Engineer: The target is a putative lumazine-binding protein from Micromonosporaceae, and the binder is a nanobody.

Target sequence: MDDRSAILATVRDYWDGWFAGDAERMTGALHPDLVKRGAAIDGTLGKLTGVMTADDMTRWTREGEGIATRPVDTTYEVTVDDVYDQIATVTVRSAIYREYLHLVKTQDGWRILNALYTNVS

Starting nanobody: QVQLVETGGGLVQPGGSLRLSCTASGFDFSSSAMNWVRQAPGKGLEWLSGIDSDGGNTYYVDSVKGRFTISRDNAKNTLYLQMNSLQPDDTAVYFCARAFGNLIGDIEFFQYWGQGTQVTVSS

Modelled complex:
Amino acid sequence: MDDRSAILATVRDYWDGWFAGDAERMTGALHPDLVKRGAAIDGTLGKLTGVMTADDMTRWTREGEGIATRPVDTTYEVTVDDVYDQIATVTVRSAIYREYLHLVKTQDGWRILNALYTNVS
Amino acid sequence: QVQLVETGGGLVQPGGSLRLSCTASGFDFSSSAMNWVRQAPGKGLEWLSGIDSDGGNTYYVDSVKGRFTISRDNAKNTLYLQMNSLQPDDTAVYFCARAFGNLIGDIEFFQYWGQGTQVTVSS
Repeated sequence: MDDRSAILATVRDYWDGWFAGDAERMTGALHPDLVKRGAAIDGTLGKLTGVMTADDMTRWTREGEGIATRPVDTTYEVTVDDVYDQIATVTVRSAIYREYLHLVKTQDGWRILNALYTNVS
Repeated sequence: QVQLVETGGGLVQPGGSLRLSCTASGFDFSSSAMNWVRQAPGKGLEWLSGIDSDGGNTYYVDSVKGRFTISRDNAKNTLYLQMNSLQPDDTAVYFCARAFGNLIGDIEFFQYWGQGTQVTVSS
């Protein structure tokens, strides 16, 4: 599997895992040192959420957070913006979120290392 | 789409009472823990109260215990905050909110917010 295809598969595990409550897909998509933050989630410019870790995301996925708040329109578009050796940038667009991802290639495959998101208004 | 809409704010004299409502749509309200938060003029956000999904457990910040009561009606997808013995320092915009992971009290993980309703307590 080439790098672009592997990156897409990781991002699909992350996104689909969330909305399906599939903690194994979520765990497999994330680097253990994940840092995820939301920006201006309450509408306040410059305000960030707390840091969401890989353990948080896995636990919340297992607990069905994505299922409980799943939008009617679950479609999303993934753009692999750049791949350079062992790092990559990806944009995910959906009806409710805009998310920018940094991925890193590890011995276990491509993993999401950083995530920054906001709500689509 | 998750939507939360607060109503019931207004002007009240010290010692008075108000009941706030928060109508929810776009998610499974009956399986969600819910929170009330306020923001006084020029201040940061202050968590006030939380309630688990079935209403069996309620939680309060010390400054409102005994004066405020959180409740919910899952059949109406509505969260309530009964506020009694209001004082001028209760003046704020009041928000209902839902966190990732059904968290209560941890504002930094509140993902879904209403627009807020103004409460003004003045003589």

Where do they meet?

Analyst: On a patch of helices, strands and loops around target Trp60, Glu65 and Thr69. Every structure and binding outcome here is predicted, not measured. Numbering is sequential along each chain, with no antibody scheme.

The nanobody's CDR3 loop supplies most contacts, including a salt bridge from Arg98 to target Glu65, while CDR1 lies against target Ala68 and Thr69.

Engineer: What does the nanobody change Glu108→Gln do?

Analyst: It is predicted to weaken binding sharply. Glu108, in CDR3, pairs backbone to backbone with target Gly50. Glutamine could make the same hydrogen bond, so that contact doesn't explain why the variant has no reliable pose.

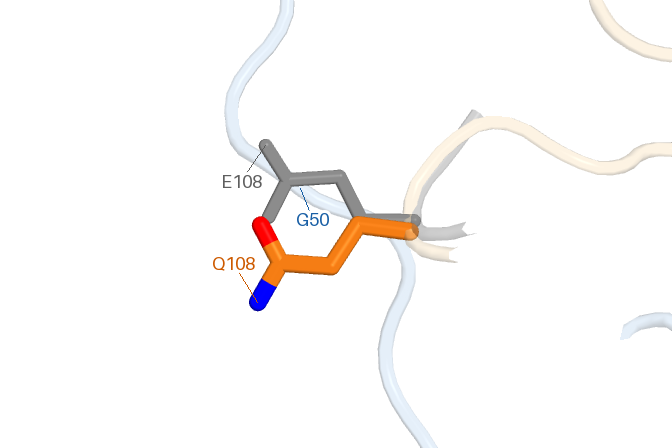
Glu108→Gln beside target Gly50, with the old side chain gray, the new one orange and target residues blue. Dashes in these pictures mark polar contacts in a single prediction; the text counts only contacts that most of the models share.

Engineer: And Phe100→Asp, in the same loop?

Analyst: Predicted binding weakens greatly. Phe100 rests against target Trp18, Met52, Trp60, Glu65 and Tyr117. Aspartate probably sacrifices that largely hydrophobic packing while bringing a negative charge near Glu65.

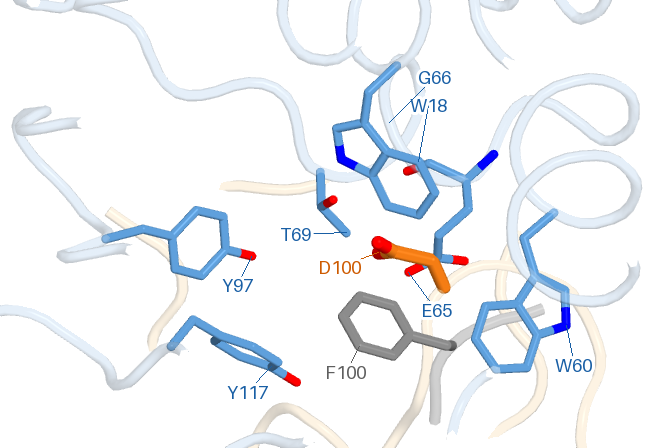
Phe100→Asp laid onto the earlier pose, among target Trp18, Trp60, Glu65 and Tyr117.

Engineer: What about Glu108→His + Phe110→Tyr?

Analyst: This CDR3 pair is predicted to weaken binding severely. Beforehand, Glu108 bonds to target Gly50 and Phe110 only grazes target Ile41. Afterward, the nanobody's placement is uncertain, and neither change can be blamed alone.

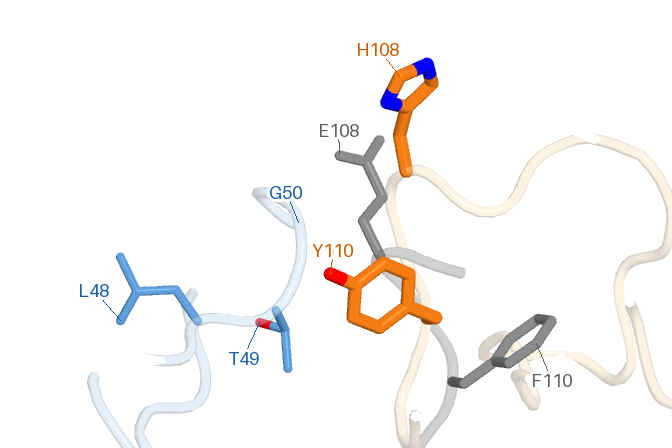
Glu108→His + Phe110→Tyr near target Leu48, Thr49 and Gly50.

Engineer: How does Ala99→Ser + Phe109→Glu fare?

Analyst: Much weaker binding is predicted. In CDR3, Ala99 just brushes target Glu65, whereas Phe109 covers target Gly50, Val51, Met52 and Trp60. A charge on that greasy surface is a plausible cause, though serine may contribute.

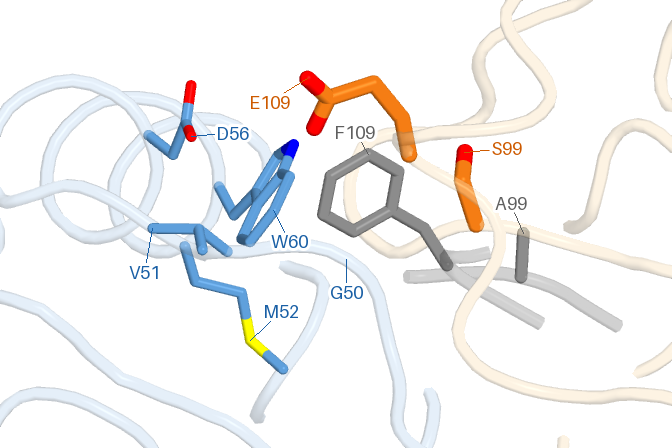
Ala99→Ser + Phe109→Glu with target Gly50, Val51, Met52 and Trp60.

Engineer: What happens with Gly101→Ala?

Analyst: It is predicted to weaken binding greatly. The backbone of this CDR3 glycine hydrogen-bonds to target Glu65, and with alanine no dependable pose emerges. Even a methyl group may crowd the spot or restrict the loop's shape.

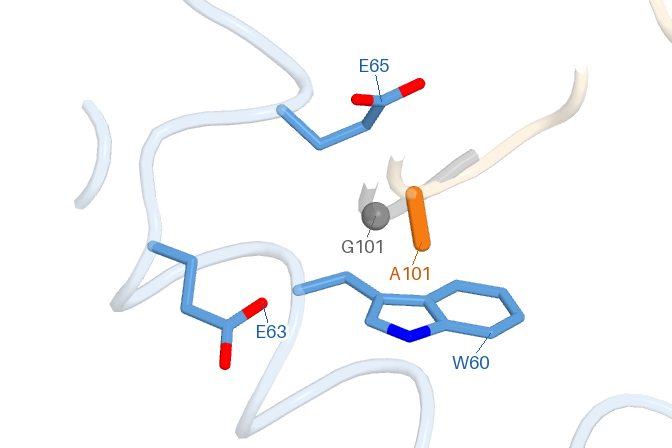
Gly101→Ala near target Trp60, Glu63 and Glu65.

Engineer: And Phe109→Ile?

Analyst: Binding is predicted to weaken markedly. Isoleucine is still hydrophobic, which suggests that the surface around target Met52 and Trp60 needs the reach or flat face of the ring.

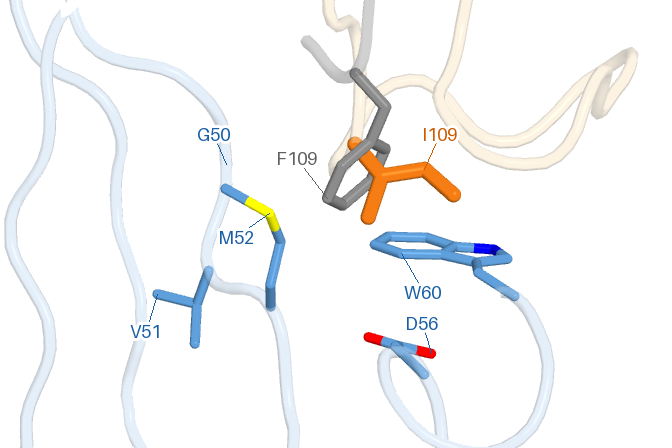
Phe109→Ile with target Gly50, Val51, Met52 and Trp60.

Engineer: Over in CDR2, what does Ser53→Gly do?

Analyst: Predicted binding is essentially unchanged. Neither residue keeps a steady contact with the target. The starting design remains the current lead.

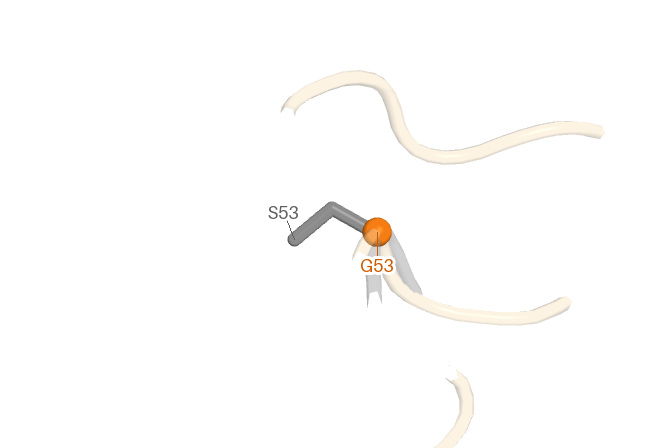
Ser53→Gly, with no target residue close enough to draw.

Engineer: Back in CDR3, what about Phe100→Ile + Leu103→Tyr?

Analyst: The pair is predicted to strengthen binding, and both enter the current lead. Ile100 keeps the packing against target Trp18, Met52, Trp60 and Glu65 but loses Tyr117. Where Leu103 hardly reaches target Trp60, Tyr103 lies against it and hydrogen-bonds to both Arg59 and Trp60. A ring bearing a hydroxyl suits that double role, although this round doesn't separate the two changes.

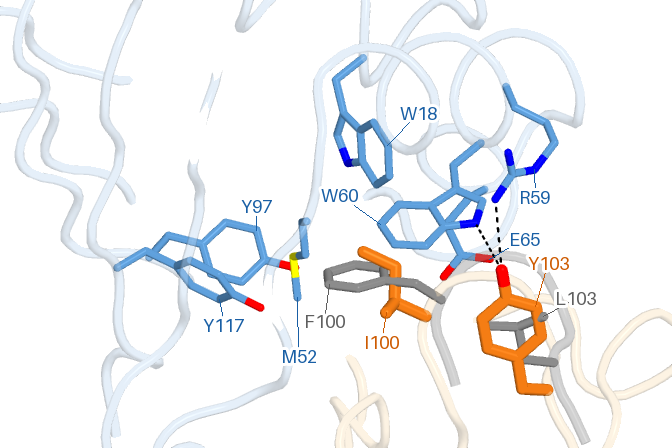
Phe100→Ile + Leu103→Tyr among target Trp18, Met52, Arg59, Trp60 and Glu65.

Engineer: From that lead, how does Gly26→Gln + Ile100→Lys do?

Analyst: It is predicted to weaken binding heavily. Gly26, in CDR1, only skims target Arg70, while Ile100 occupies the hydrophobic patch. Burying lysine there is probably costly even with target Glu65 nearby, but glutamine's share is unknown.

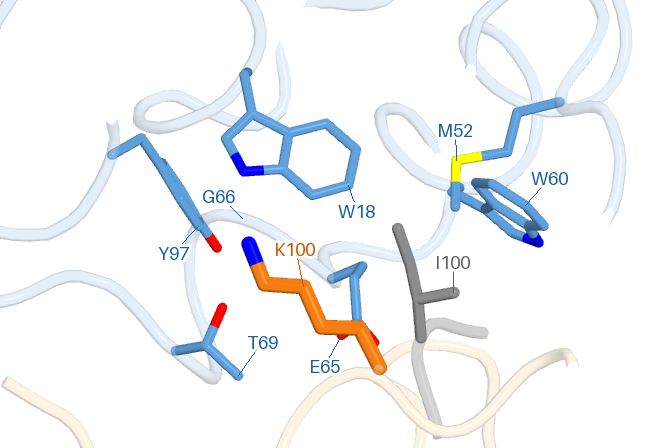
Ile100→Lys laid onto the earlier pose, among target Trp18, Met52, Trp60 and Glu65.

Engineer: And Glu108→Arg?

Analyst: Binding is predicted to stay about level, so the current lead keeps glutamate. Arginine retains the packing and backbone bond with target Gly50, suggesting that the negative charge is dispensable in this lead. The contacts don't explain why glutamine fares so differently in the starting design.

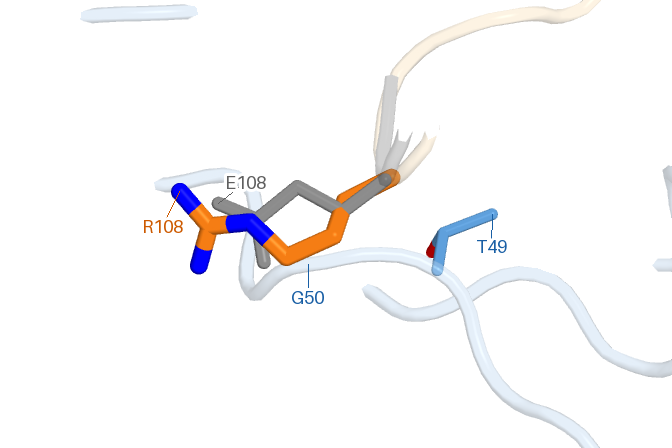
Glu108→Arg beside target Thr49 and Gly50.

Engineer: What does Asp106→Lys do?

Analyst: It is predicted to strengthen binding and is carried forward. Neither residue at this CDR3 position touches the target steadily, but nanobody Arg98 gains packing against target Thr69. The effect may be indirect, through loop shape or overall charge.

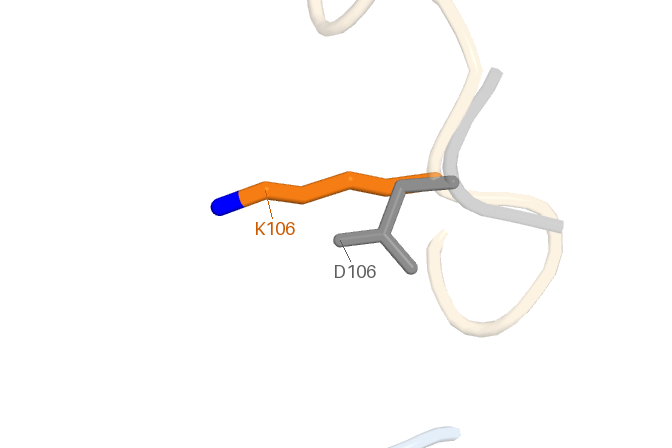
Asp106→Lys, with no target residue close enough to draw.

Engineer: How about Gln111→Val?

Analyst: Predicted binding strengthens, and valine joins the current lead. Gln111, late in CDR3, hydrogen-bonds to target Tyr117 and Asn119 and leans on Tyr117. Valine trades all that for packing against target Ile41. Those hydrogen bonds may barely repay the cost of stripping water from glutamine, making a compact nonpolar contact the better bargain.

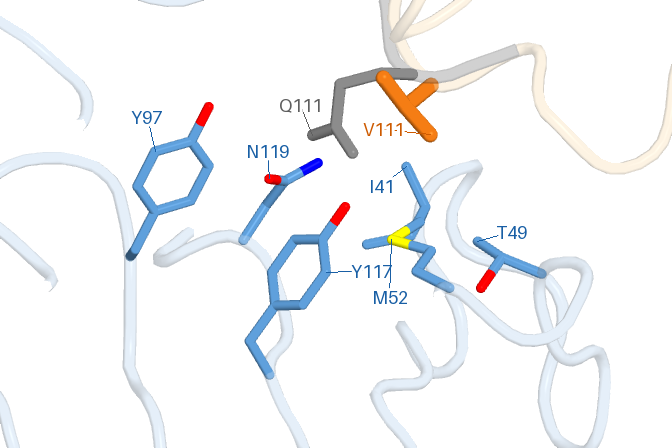
Gln111→Val near target Ile41, Tyr117 and Asn119.

Engineer: And Ala99→Tyr?

Analyst: That is predicted to weaken binding drastically. Alanine makes only glancing contact with target Glu65, and the tyrosine variant cannot be placed reliably. A large ring may disturb the loop between nanobody Arg98 and Ile100.

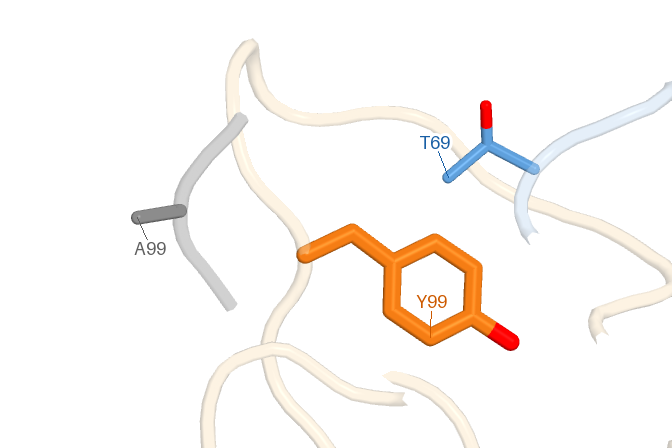
Ala99→Tyr near target Thr69.

Engineer: What comes of Gly101→Tyr?

Analyst: Far weaker binding is predicted. In the current lead, Gly101 only brushes target Trp60 and Glu65. Taken with the alanine result, this suggests glycine matters for its small size or backbone freedom.

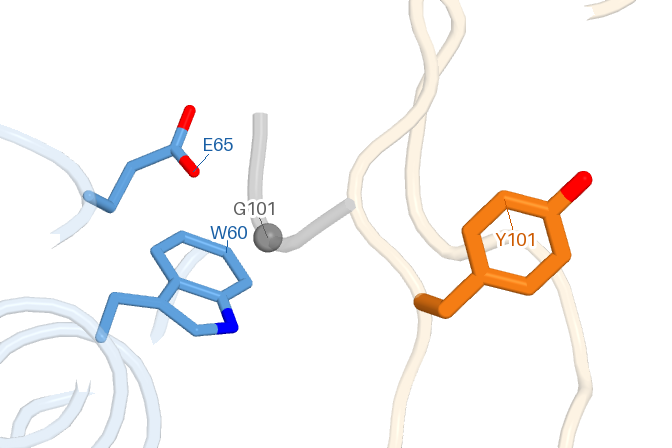
Gly101→Tyr laid onto the earlier pose, beside target Trp60 and Glu65.

Engineer: And Gly101→Ser + Tyr112→Asp?

Analyst: Together they are predicted to weaken binding sharply. Tyr112, at the end of CDR3, rests on target Thr69 and hydrogen-bonds to it, which the shorter aspartate may be unable to do. Losing glycine could be enough by itself, however.

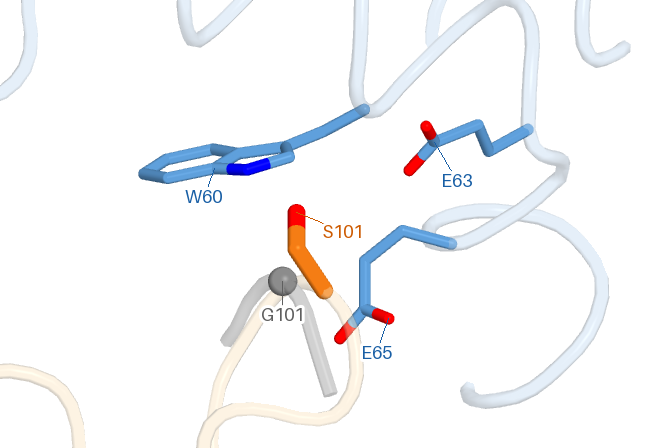
Gly101→Ser laid onto the earlier pose, near target Trp60, Glu63 and Glu65.

Engineer: What about Arg98→Asn + Tyr103→Leu?

Analyst: Binding is predicted to weaken greatly. Asparagine cannot form Arg98's salt bridge with target Glu65, and leucine lacks the ring and hydroxyl that Tyr103 presents to target Arg59 and Trp60. Either loss, or both, could be responsible.

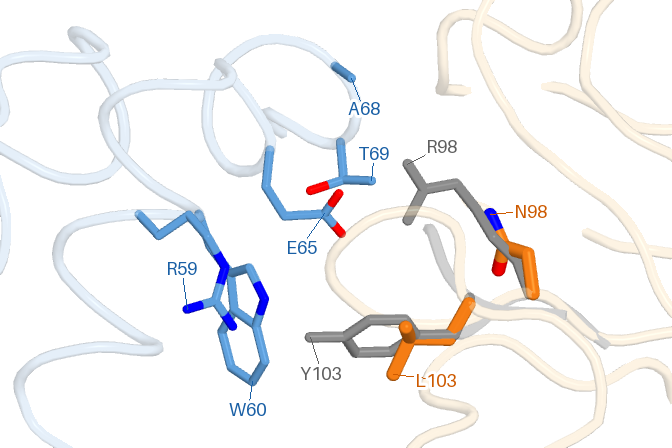
Arg98→Asn + Tyr103→Leu laid onto the earlier pose, with target Arg59, Trp60, Glu65 and Thr69.

Engineer: How does Tyr103→Asp + Glu108→Ile fare?

Analyst: The pair is predicted to weaken binding severely, leaving no trustworthy pose. Aspartate probably cannot replace tyrosine's packing on target Trp60, and branched isoleucine might disturb the backbone pairing with target Gly50. Their effects cannot be separated.

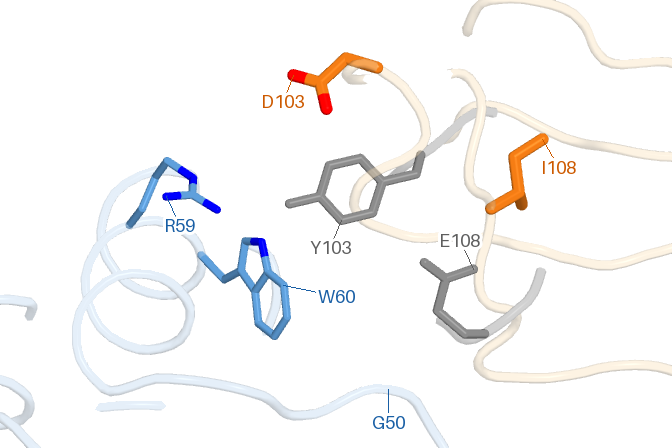
Tyr103→Asp + Glu108→Ile with target Gly50, Arg59 and Trp60.

Engineer: Which design comes out best overall?

Analyst: The one carrying Phe100→Ile + Leu103→Tyr + Asp106→Lys + Gln111→Val. It is predicted to bind far more strongly than the start, with a confidently modelled interface.

Final nanobody: QVQLVETGGGLVQPGGSLRLSCTASGFDFSSSAMNWVRQAPGKGLEWLSGIDSDGGNTYYVDSVKGRFTISRDNAKNTLYLQMNSLQPDDTAVYFCARAIGNYIGKIEFFVYWGQGTQVTVSS

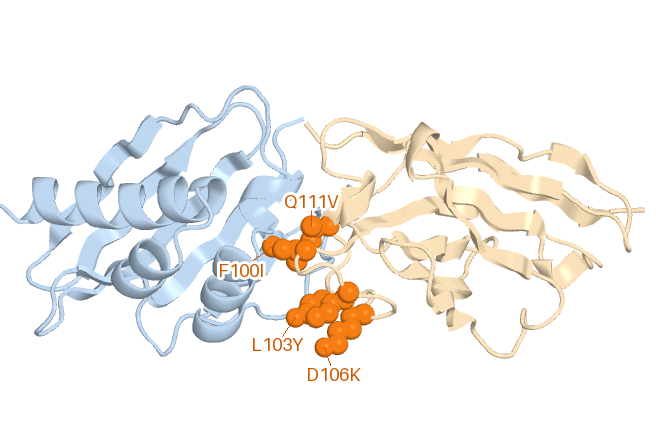
The final complex, with the target pale blue, the nanobody pale orange and side chains that differ from the start as orange spheres.

Engineer: So what does this target want from a binder?

Analyst: The predictions favor a CDR3 that covers target Met52 and Trp60 with a hydrophobic residue at 100 and phenylalanine at 109. Around that core, the best design has Arg98 pairing with target Glu65, Tyr103 bonding to target Arg59 and Trp60, and Tyr112 bonding to target Thr69, though none of those three is changed alone. Position 108 holds target Gly50 through its backbone, yet only glutamate and arginine appear tolerated among the residues tried.

They also favor glycine at 101, small alanine at 99, valine at 111 against target Ile41, and lysine over aspartate at 106. They argue against charge at 100 or 109, swapping the ring at 109 for isoleucine, bulk at 99, and adding a side chain at 101.